# Reshaping a nanobody's interface with a Mesorhizobium antitoxin protein

The target is an antitoxin Xre/MbcA/ParS-like toxin-binding domain-containing protein from an unclassified Mesorhizobium.

Target sequence, possibly one domain of the protein: MTLTTTESALRLERISTMANRVFGNHEKAQRWLRKRSRVLNDAPIDLLQSATGATLVEEELNRIGYGIVV

Starting nanobody, numbered sequentially along the chain: EVQLVESGGGLVQPGGSLRLSCAASGFTFSDDGMSWVRQAPGKGLEWIGRIDSGGSTEYNPSLKSLVTISRDNSKNTLYLQMNSLRAEDTATYYCATLILDDDGTVKHYWGQGTTVTVSS

Here is the predicted structure of the unmutated complex.
């Protein structure tokens, strides 16, 4: 329980920081994290319970952020 | 309808300065991060930097000494200040934003661009 909770908390903090940078607004980033994503087929926050899910969320944030640069 | 309209481009001498504007409408400007991107003739897109809704900025390291991004939320306007311009800064400059819809969809919007030519 504690180990899983600690890893999930660290993943949430890291992913929240990435999302804040991508969207440029904390409330929008938090809304994105909690809303079901068509690309991910889940709410991003629910995927953070596993390392594999967290990787999928990171990759999606990178794609969203790079769309601005492309 | 979301619109971004850049202005302030033109011909400028090497070593000169120029401020570009990006007028935003159709969304809550004060709630969004904004970005500047440029494209030199025949080249790919180059990211210049971004500014979040609270005014914090991040810059392309290769450009950070030459540019400053700011915003005026009361005017729904984004700015790019450029200094010490050189011929290689000749490009079309675009502002851009991400809009997160209520259904969780992310959409990218770009302006039409404004052209800066640095030439003697």
């Amino acid at each position: 329980m504690t180990l899983t909770t600690t890893e999930s908390a660290l993943r949430l903090e890291r992913i929240s920081t990435m999302a804040n940078r991508v969207f440029g607004n904390h409330e929008k980033a938090q809304r994105w994290l909690r809303k079901r994503s068509r690309v991910l087929n889940d709410a991003p926050i629910d995927l953070l319970q596993s390392a594999t899910g967290a990787t999928l969320v990171e990759e999606e944030l990178n794609r969203i952020g790079y769309g601005i640069v492309v | 309808e979301v619109q971004l309209v850049e202005s302030g481009g033109g011909l400028v001498q090497p070593g000169g300065s120029l401020r570009l504007s990006c007028a935003a409408s159709g969304f809550t400007f004060s709630d969004d991060g904004m970005s500047w991107v440029r494209q030199a003739p025949g080249k790919g897109l180059e990211w210049i930097g971004r500014i979040d809704s609270g005014g914090s900025t991040e810059y392309n390291p290769s450009l950070k000494s030459l540019v400053t991004i700011s915003r005026d939320n009361s005017k729904n306007t984004l700015y790019l200040q450029m200094n010490s311009l050189r011929a290689e800064d000749t490009a079309t400059y675009y502002c851009a934003t991400l809009i997160l819809d209520d259904d969780g969809t992310v959409k990218h919007y770009w302006g039409q661009g404004t052209t800066v030519t640095v030439s003697s």

All structures and effects described here are computed predictions, and no binding has been measured.

## CDR3 and the target's helices

The first variant is Leu98Trp in the binder's CDR3, where leucine rests against target Val22, Ile64 and Ile68. Under this mutation, the interface is predicted to become far weaker. The nanobody can no longer be placed reliably on the target, plausibly because the indole is too large for the space among these hydrophobic side chains. The starting design remains the baseline, the best design so far, on which each variant is built.

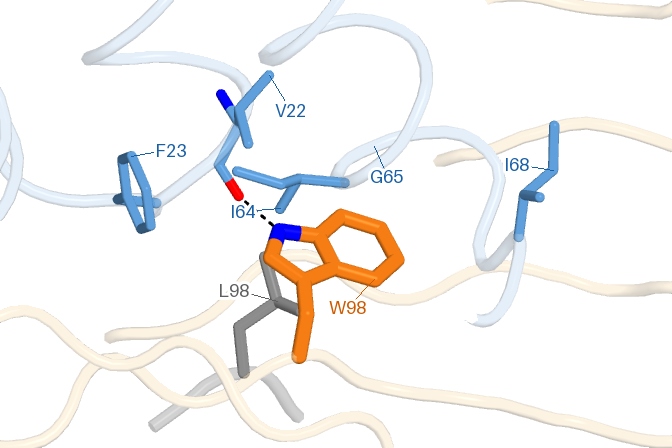
Leu98Trp, with the old side chain in gray, the new one in orange, and target Val22, Phe23, Ile64 and Ile68 in blue. Only one of the repeated predictions is pictured each time, with dashes for its possible hydrogen bonds; a bond that most other predictions lack is treated as absent in the text.

His108Tyr changes a CDR3 residue that hydrogen-bonds to the backbone of target Ile64 and lies against Gly67 and Ile68. The predicted change in binding is an increase, and Tyr108 joins the baseline.

Tyrosine keeps the same contacts, while its neighbours adjust: binder Leu98 reaches target Phe23, and binder Trp110 gains a hydrogen bond to the backbone of target Ile68. Binder Gly33 and Leu45 lose contacts, and binder Arg50 no longer crowds the like charge of target Arg21. The larger ring may seat the nanobody better against the helix.

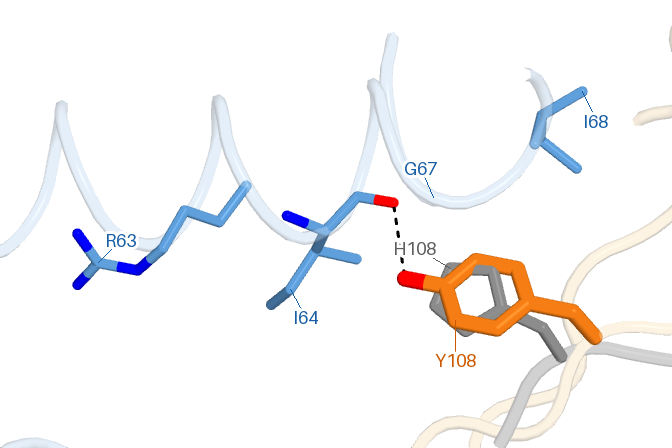
His108Tyr beside target Arg63, Ile64, Gly67 and Ile68.

Asp102Glu lengthens a CDR3 side chain that now forms a salt bridge with target Arg31. Relative to the baseline, it does essentially nothing to predicted binding, so Asp102 stays. Glutamate only grazes target Arg31 and Lys35, and binder Ser53 loses its hydrogen bond to target Asn25. The salt bridge seems to contribute little, as is common where water competes for the charges.

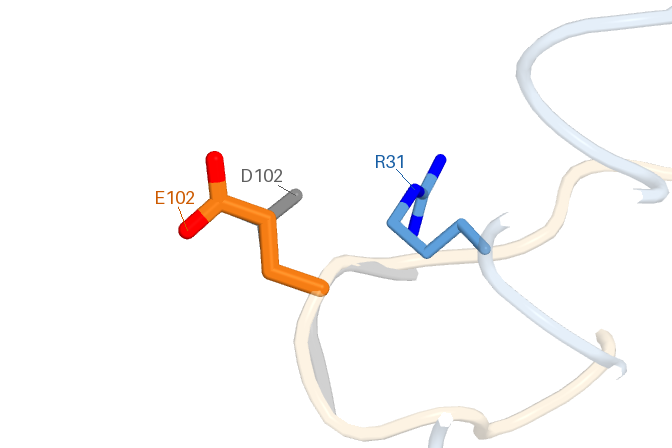
Asp102Glu beside target Arg31.

Leu98Phe puts a benzene ring in place of the leucine, which in this baseline touches target Phe23 and Ile68. Modelled binding is far worse than that of the baseline, and leucine is retained. No dependable bound arrangement emerges. Phenylalanine is hydrophobic too, so the likely problem is the shape and bulk of its rigid ring.

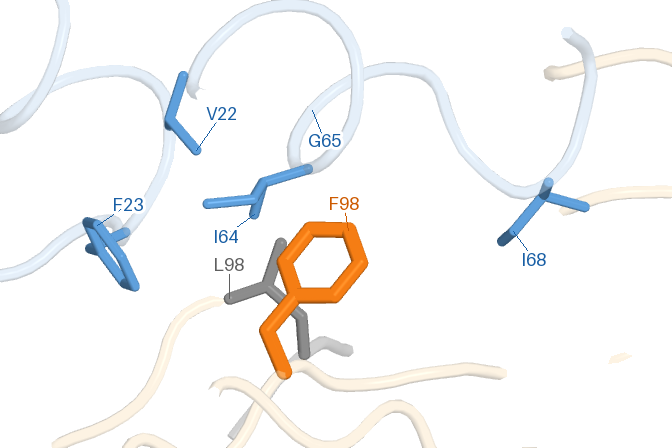
Leu98Phe among target Val22, Phe23, Ile64 and Ile68.

Leu100Ile alters a CDR3 residue that nestles against target Phe23, Lys28, Arg31 and Trp32 and hydrogen-bonds to that arginine through its backbone. Once it is made, the binder is expected to grip more loosely, so Leu100 stays.

Isoleucine keeps only target Phe23 and Trp32. Binder Asp101 and Asp102 also lose their links to target Arg31, although binder Asp103 gains a salt bridge with target Arg38. Moving the side chain's branch closer to the backbone probably shifts this whole stretch of loop.

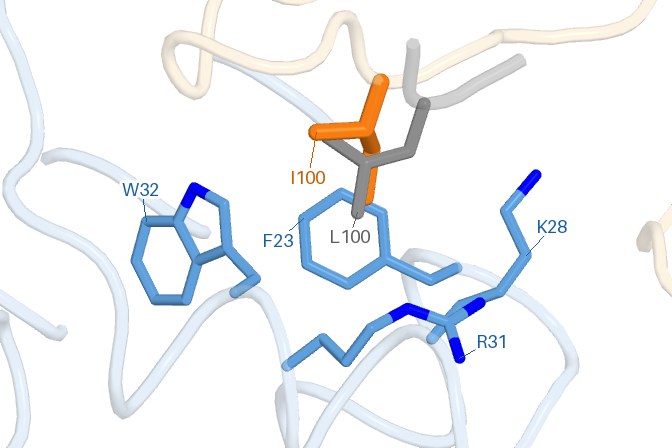
Leu100Ile with target Phe23, Lys28, Arg31 and Trp32.

Tyr108Thr puts a small polar residue where tyrosine hydrogen-bonds to the backbone of target Ile64 and covers Gly67 and Ile68. The prediction is a step back from the baseline, which keeps Tyr108. Threonine touches only target Ile68, and binder Ala96 and Leu100 lose contacts, despite some gains elsewhere. It appears too short to span the helix surface as a ring does.

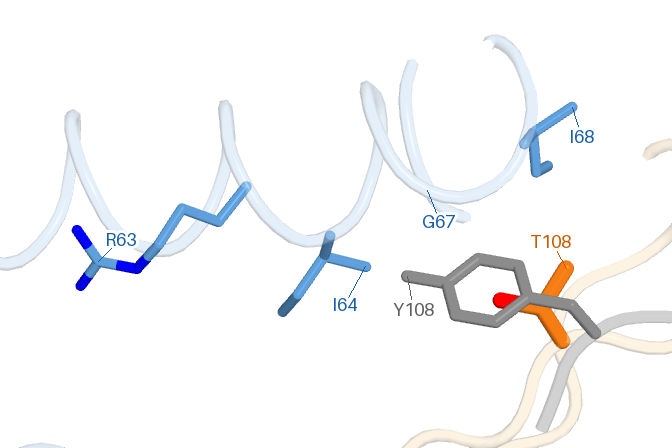
Tyr108Thr beside target Arg63, Ile64, Gly67 and Ile68.

## CDR1, CDR2 and the target from Arg21 to Asn25

Asp31Lys/Gly33Pro/Ser53Asp changes CDR1 and CDR2 together. The backbone of binder Asp31 hydrogen-bonds to target Asn25, binder Gly33 brushes target Phe23 and Gly24, and binder Ser53 hydrogen-bonds to target Gly24 and Asn25. With these mutations, the modelled interface becomes weaker, and none is kept.

Pro33 settles against target Phe23 and Gly24, but Lys31 loses the bond to target Asn25, and Asp53 retains only part of serine's bonding to target Gly24. The lost hydrogen bonds may outweigh the added packing, though no single mutation can be blamed.

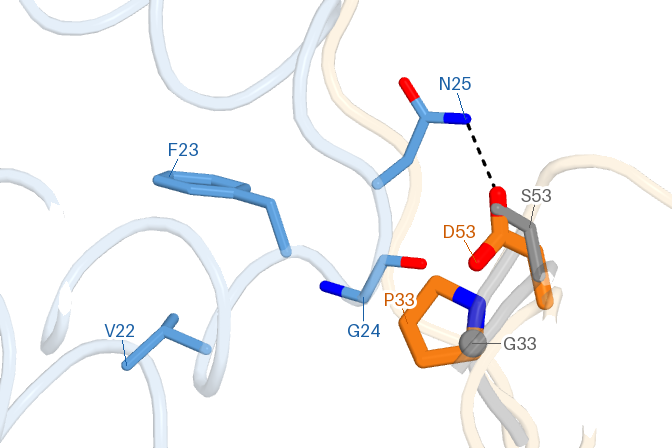
Ser53Asp and Gly33Pro with target Val22, Phe23, Gly24 and Asn25.

Arg50Gln removes the charge from a CDR2 residue that hydrogen-bonds to the backbone of target Arg21. Computed binding shows an increase, and Gln50 enters the baseline. Glutamine makes the same bond, so the contacts alone do not explain the gain. One reasonable inference is that a neutral side chain avoids repulsion from the target's arginine.

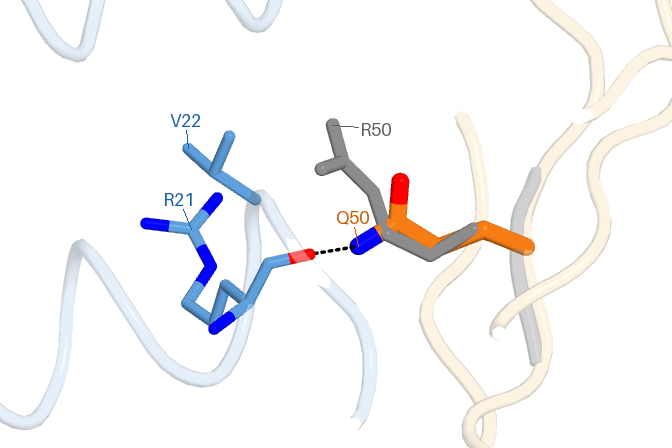
Arg50Gln beside target Arg21 and Val22.

## Charged and hydrophobic contacts across the loops

Asp32Thr/Ala96Val/Leu100Phe spans CDR1 and CDR3. Binder Asp32 forms a salt bridge with target Lys28, binder Ala96 touches target Ile68, and binder Leu100 lies against target Phe23, Lys28, Arg31 and Trp32. The variant sharply reduces predicted binding and is set aside.

Thr32 hydrogen-bonds to target Lys28, and Val96 still meets target Ile68. Phe100 trades target Lys28 for Lys35, binder residues 100 to 102 lose their polar links to target Arg31, and binder Trp110 loses its hydrogen bond. Extra bulk may displace CDR3, but the mutations' effects cannot be separated.

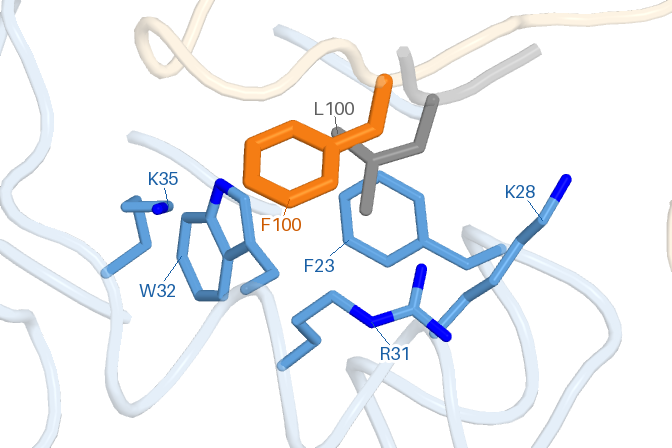
Leu100Phe with target Phe23, Lys28, Arg31, Trp32 and Lys35.

Asp102Glu returns, now alongside Gln50, again replacing an aspartate paired with target Arg31. Predicted binding is on par with the baseline, which is unchanged. Glutamate again makes only glancing contact with target Arg31 and Lys35, while binder Ser53 and Tyr108 each shed a contact. This supports the idea that the salt bridge is dispensable.

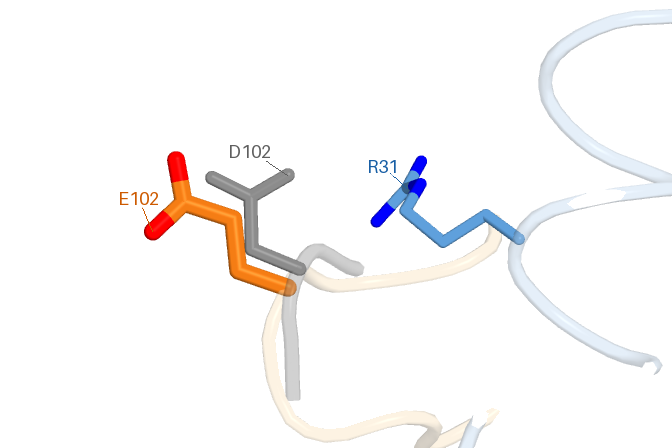
Asp102Glu next to target Arg31.

Asp52Thr/Asp102Gly/Tyr108Arg combines CDR2 and CDR3 mutations. Binder Asp52 rests on target Gly24, binder Asp102 pairs with target Arg31, and binder Tyr108 covers target Ile64, Gly67 and Ile68. With all three made, the binder is predicted to hold the target far more loosely, and the baseline stands.

The complex is too uncertain for its contacts to be read. Losing the tyrosine ring is a plausible cause, given the threonine result, but glycine could also loosen CDR3, and Asp52Thr is untested alone.

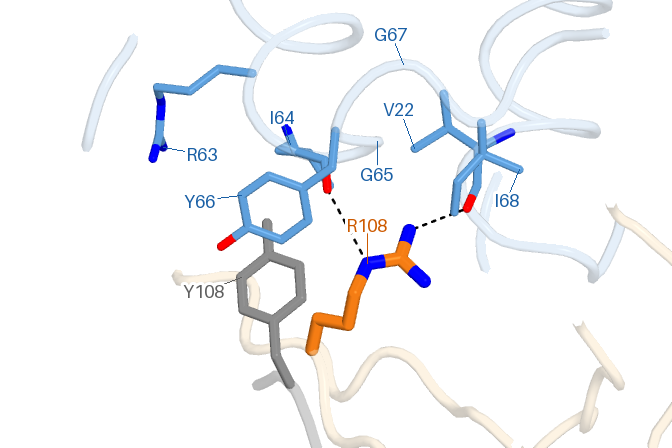
Tyr108Arg with target Val22 and the stretch from Arg63 to Ile68.

Asp32Asn/Asp102Glu/Val106Ile alters the binder's salt bridges to target Lys28 and Arg31, along with a CDR3 valine that touches target Ile64. The prediction is an improvement on the baseline, and all three mutations are carried forward.

Ile106 reaches target Phe23 as well as Ile64, though binder Tyr108 no longer rests against the latter. Asn32 and Glu102 only skim the target, so both salt bridges are gone. Better hydrophobic filling by isoleucine is an attractive explanation, especially as Asp102Glu is neutral alone, but Asp32Asn or the combination could also be responsible.

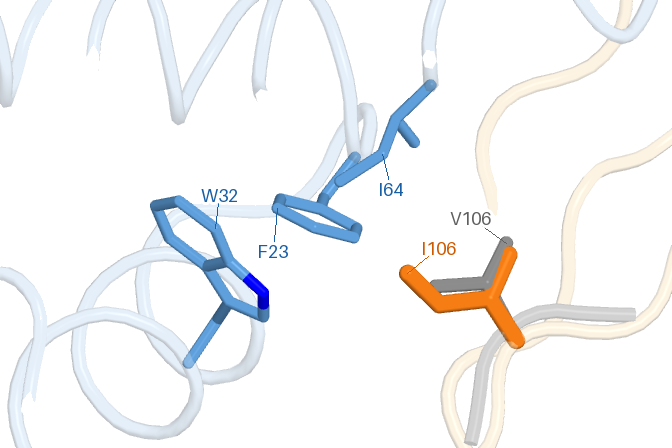
Val106Ile with target Phe23, Trp32 and Ile64.

## Position 98 and the surrounding polar contacts

In Gly33Leu/Glu58Asp/Leu98Phe, the glycine being replaced lightly touches target Phe23 and Gly24, the CDR2 glutamate forms a salt bridge with target Arg21, and the leucine sits against target Phe23 and Ile64. Under these mutations, the computed interface becomes far weaker, and the variant is dropped.

Phe98 contacts target Val22, Ile64 and Ile68, but Leu33 and Asp58 scarcely reach the target. Binder Asp31, Gln50 and Ser53 all lose hydrogen bonds, suggesting that added bulk pushes CDR1 and CDR2 out of position. Leu98Phe is a likely contributor, given its earlier effect alone.

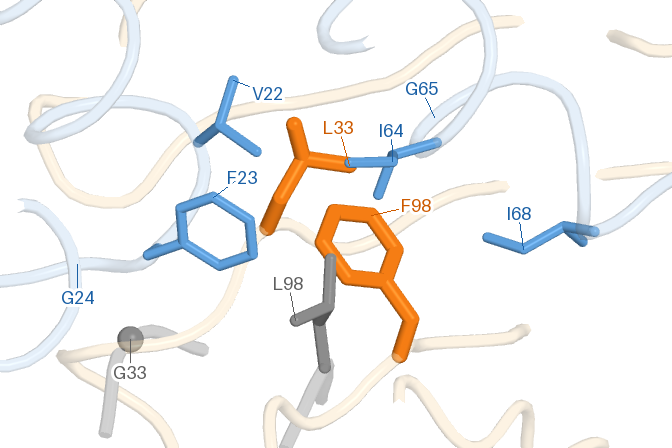
Leu98Phe and Gly33Leu with target Val22, Phe23, Gly24, Ile64 and Ile68.

Leu98His places a smaller, polar ring where leucine meets target Phe23 and Ile64. The predicted change in binding is a large decrease, so leucine stays. No trustworthy placement of the nanobody results. With three different rings now faring badly, this site appears to need leucine's branched aliphatic shape, and burying histidine's polar nitrogens may carry a further cost.

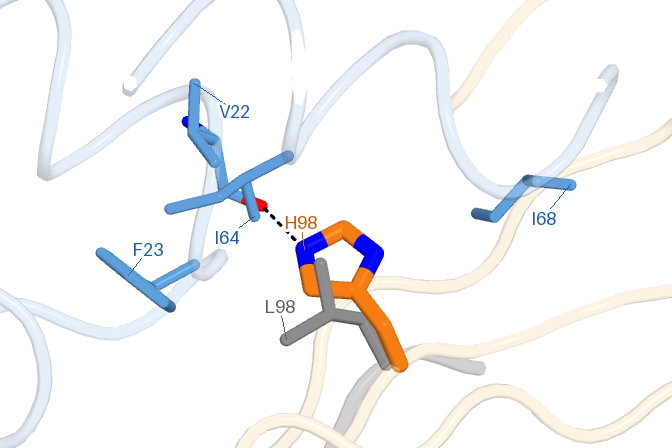
Leu98His among target Val22, Phe23, Ile64 and Ile68.

Asp52Tyr/Ser53Thr/Glu102Tyr enlarges three binder residues. Asp52 rests on target Gly24, Ser53 hydrogen-bonds to target Gly24 and Asn25, and Glu102 grazes target Arg31 and Lys35. The variant greatly reduces modelled binding and is not adopted.

Tyr52 spreads over target Asn20, Arg21 and Gly24, Tyr102 lies on target Arg31, and binder Asn32 gains a hydrogen bond to target Lys28. However, Thr53 keeps only the backbone-to-backbone bond from serine's network, and binder Asp101 loses its bond to target Arg31. The new contacts apparently fail to repay these losses, though each mutation's share is unknown.

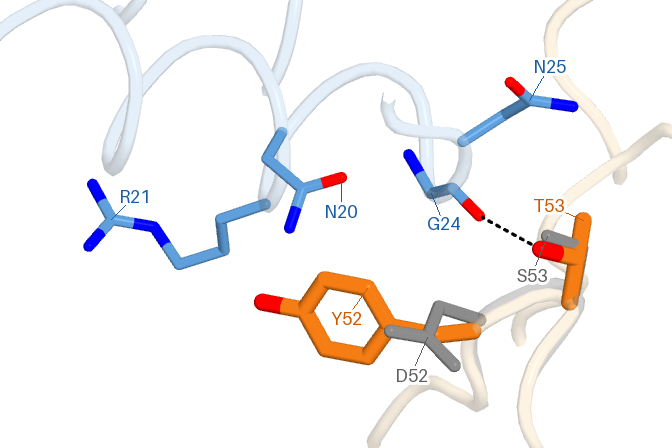
Ser53Thr and Asp52Tyr with target Asn20, Arg21, Gly24 and Asn25.

Glu58Asp, now on its own, shortens the CDR2 side chain paired with target Arg21. Predicted binding matches that of the baseline, which keeps Glu58. Aspartate hardly reaches the arginine, while binder Trp47 in the framework picks up target Val69. This salt bridge also seems expendable, which points to the other two mutations as the trouble in Gly33Leu/Glu58Asp/Leu98Phe.

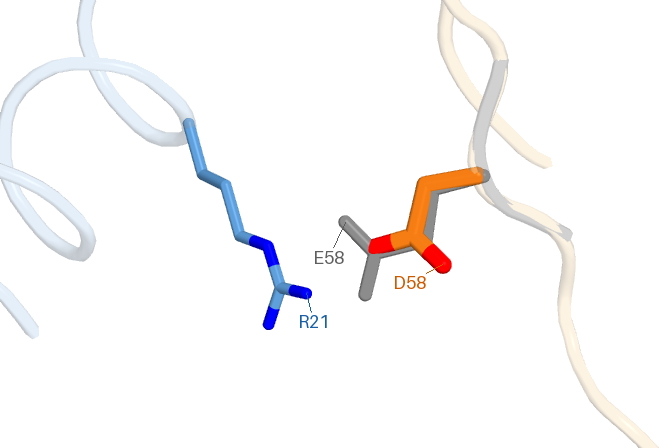
Glu58Asp beside target Arg21.

Asn32Phe introduces an aromatic ring in CDR1, where asparagine makes only light contact with target Gly24 and Lys28. Once it is made, the binder is expected to grip far more loosely, so Asn32 stays. The bound arrangement becomes unreliable, leaving no contacts to explain the loss. There may be too little room for a large nonpolar ring beside the target's lysine.

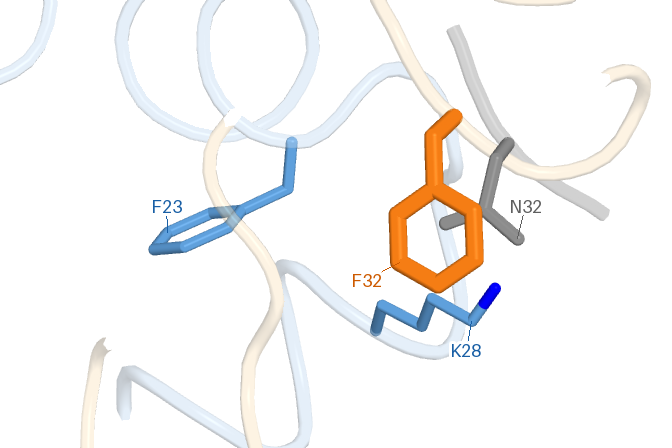
Asn32Phe with target Phe23 and Lys28.

## The interface as a whole

The best design carries Asp32Asn/Arg50Gln/Asp102Glu/Val106Ile/His108Tyr. It is predicted to bind far better than the starting nanobody, and its interface is modelled with confidence.

Final sequence: EVQLVESGGGLVQPGGSLRLSCAASGFTFSDNGMSWVRQAPGKGLEWIGQIDSGGSTEYNPSLKSLVTISRDNSKNTLYLQMNSLRAEDTATYYCATLILDEDGTIKYYWGQGTTVTVSS

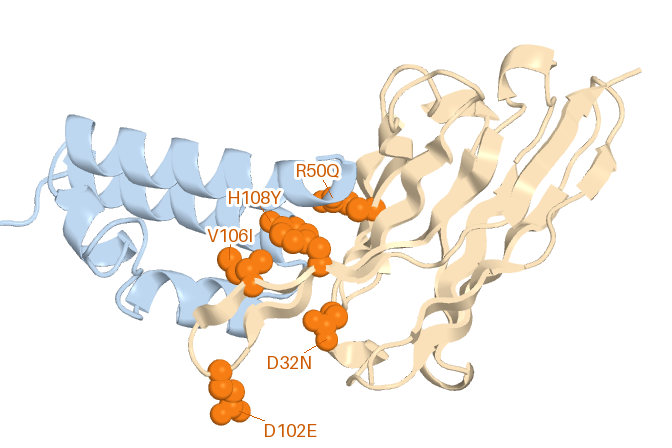
The final complex, with the target in pale blue, the binder in pale orange and the side chains that differ from the start as orange spheres.

The predictions favor a binder whose CDR3 fits closely against the hydrophobic surface formed by target Phe23, Trp32, Ile64 and Ile68. That means leucine at binder positions 98 and 100, and tyrosine at 108, where it both covers the helix and hydrogen-bonds to its backbone. Binder Ala96 and Trp110 complete the packing around target Ile68. Isoleucine at 106 fits too, although its support comes from a combined variant.

On the polar side, the predictions favor neutral glutamine over arginine at binder position 50, facing target Arg21. They also support keeping binder Asp31, Asp52 and Ser53 against target Gly24 and Asn25, though these are changed only in groups. A modest polar residue suits position 32, and the salt bridges from positions 32, 58 and 102 appear optional.

The changes to avoid, by these predictions, are aromatic rings at binder position 98, phenylalanine at 32, isoleucine at 100 and a short side chain such as threonine at 108. Added bulk appears to help only where it leaves the binder's seating and most of its hydrogen bonds intact.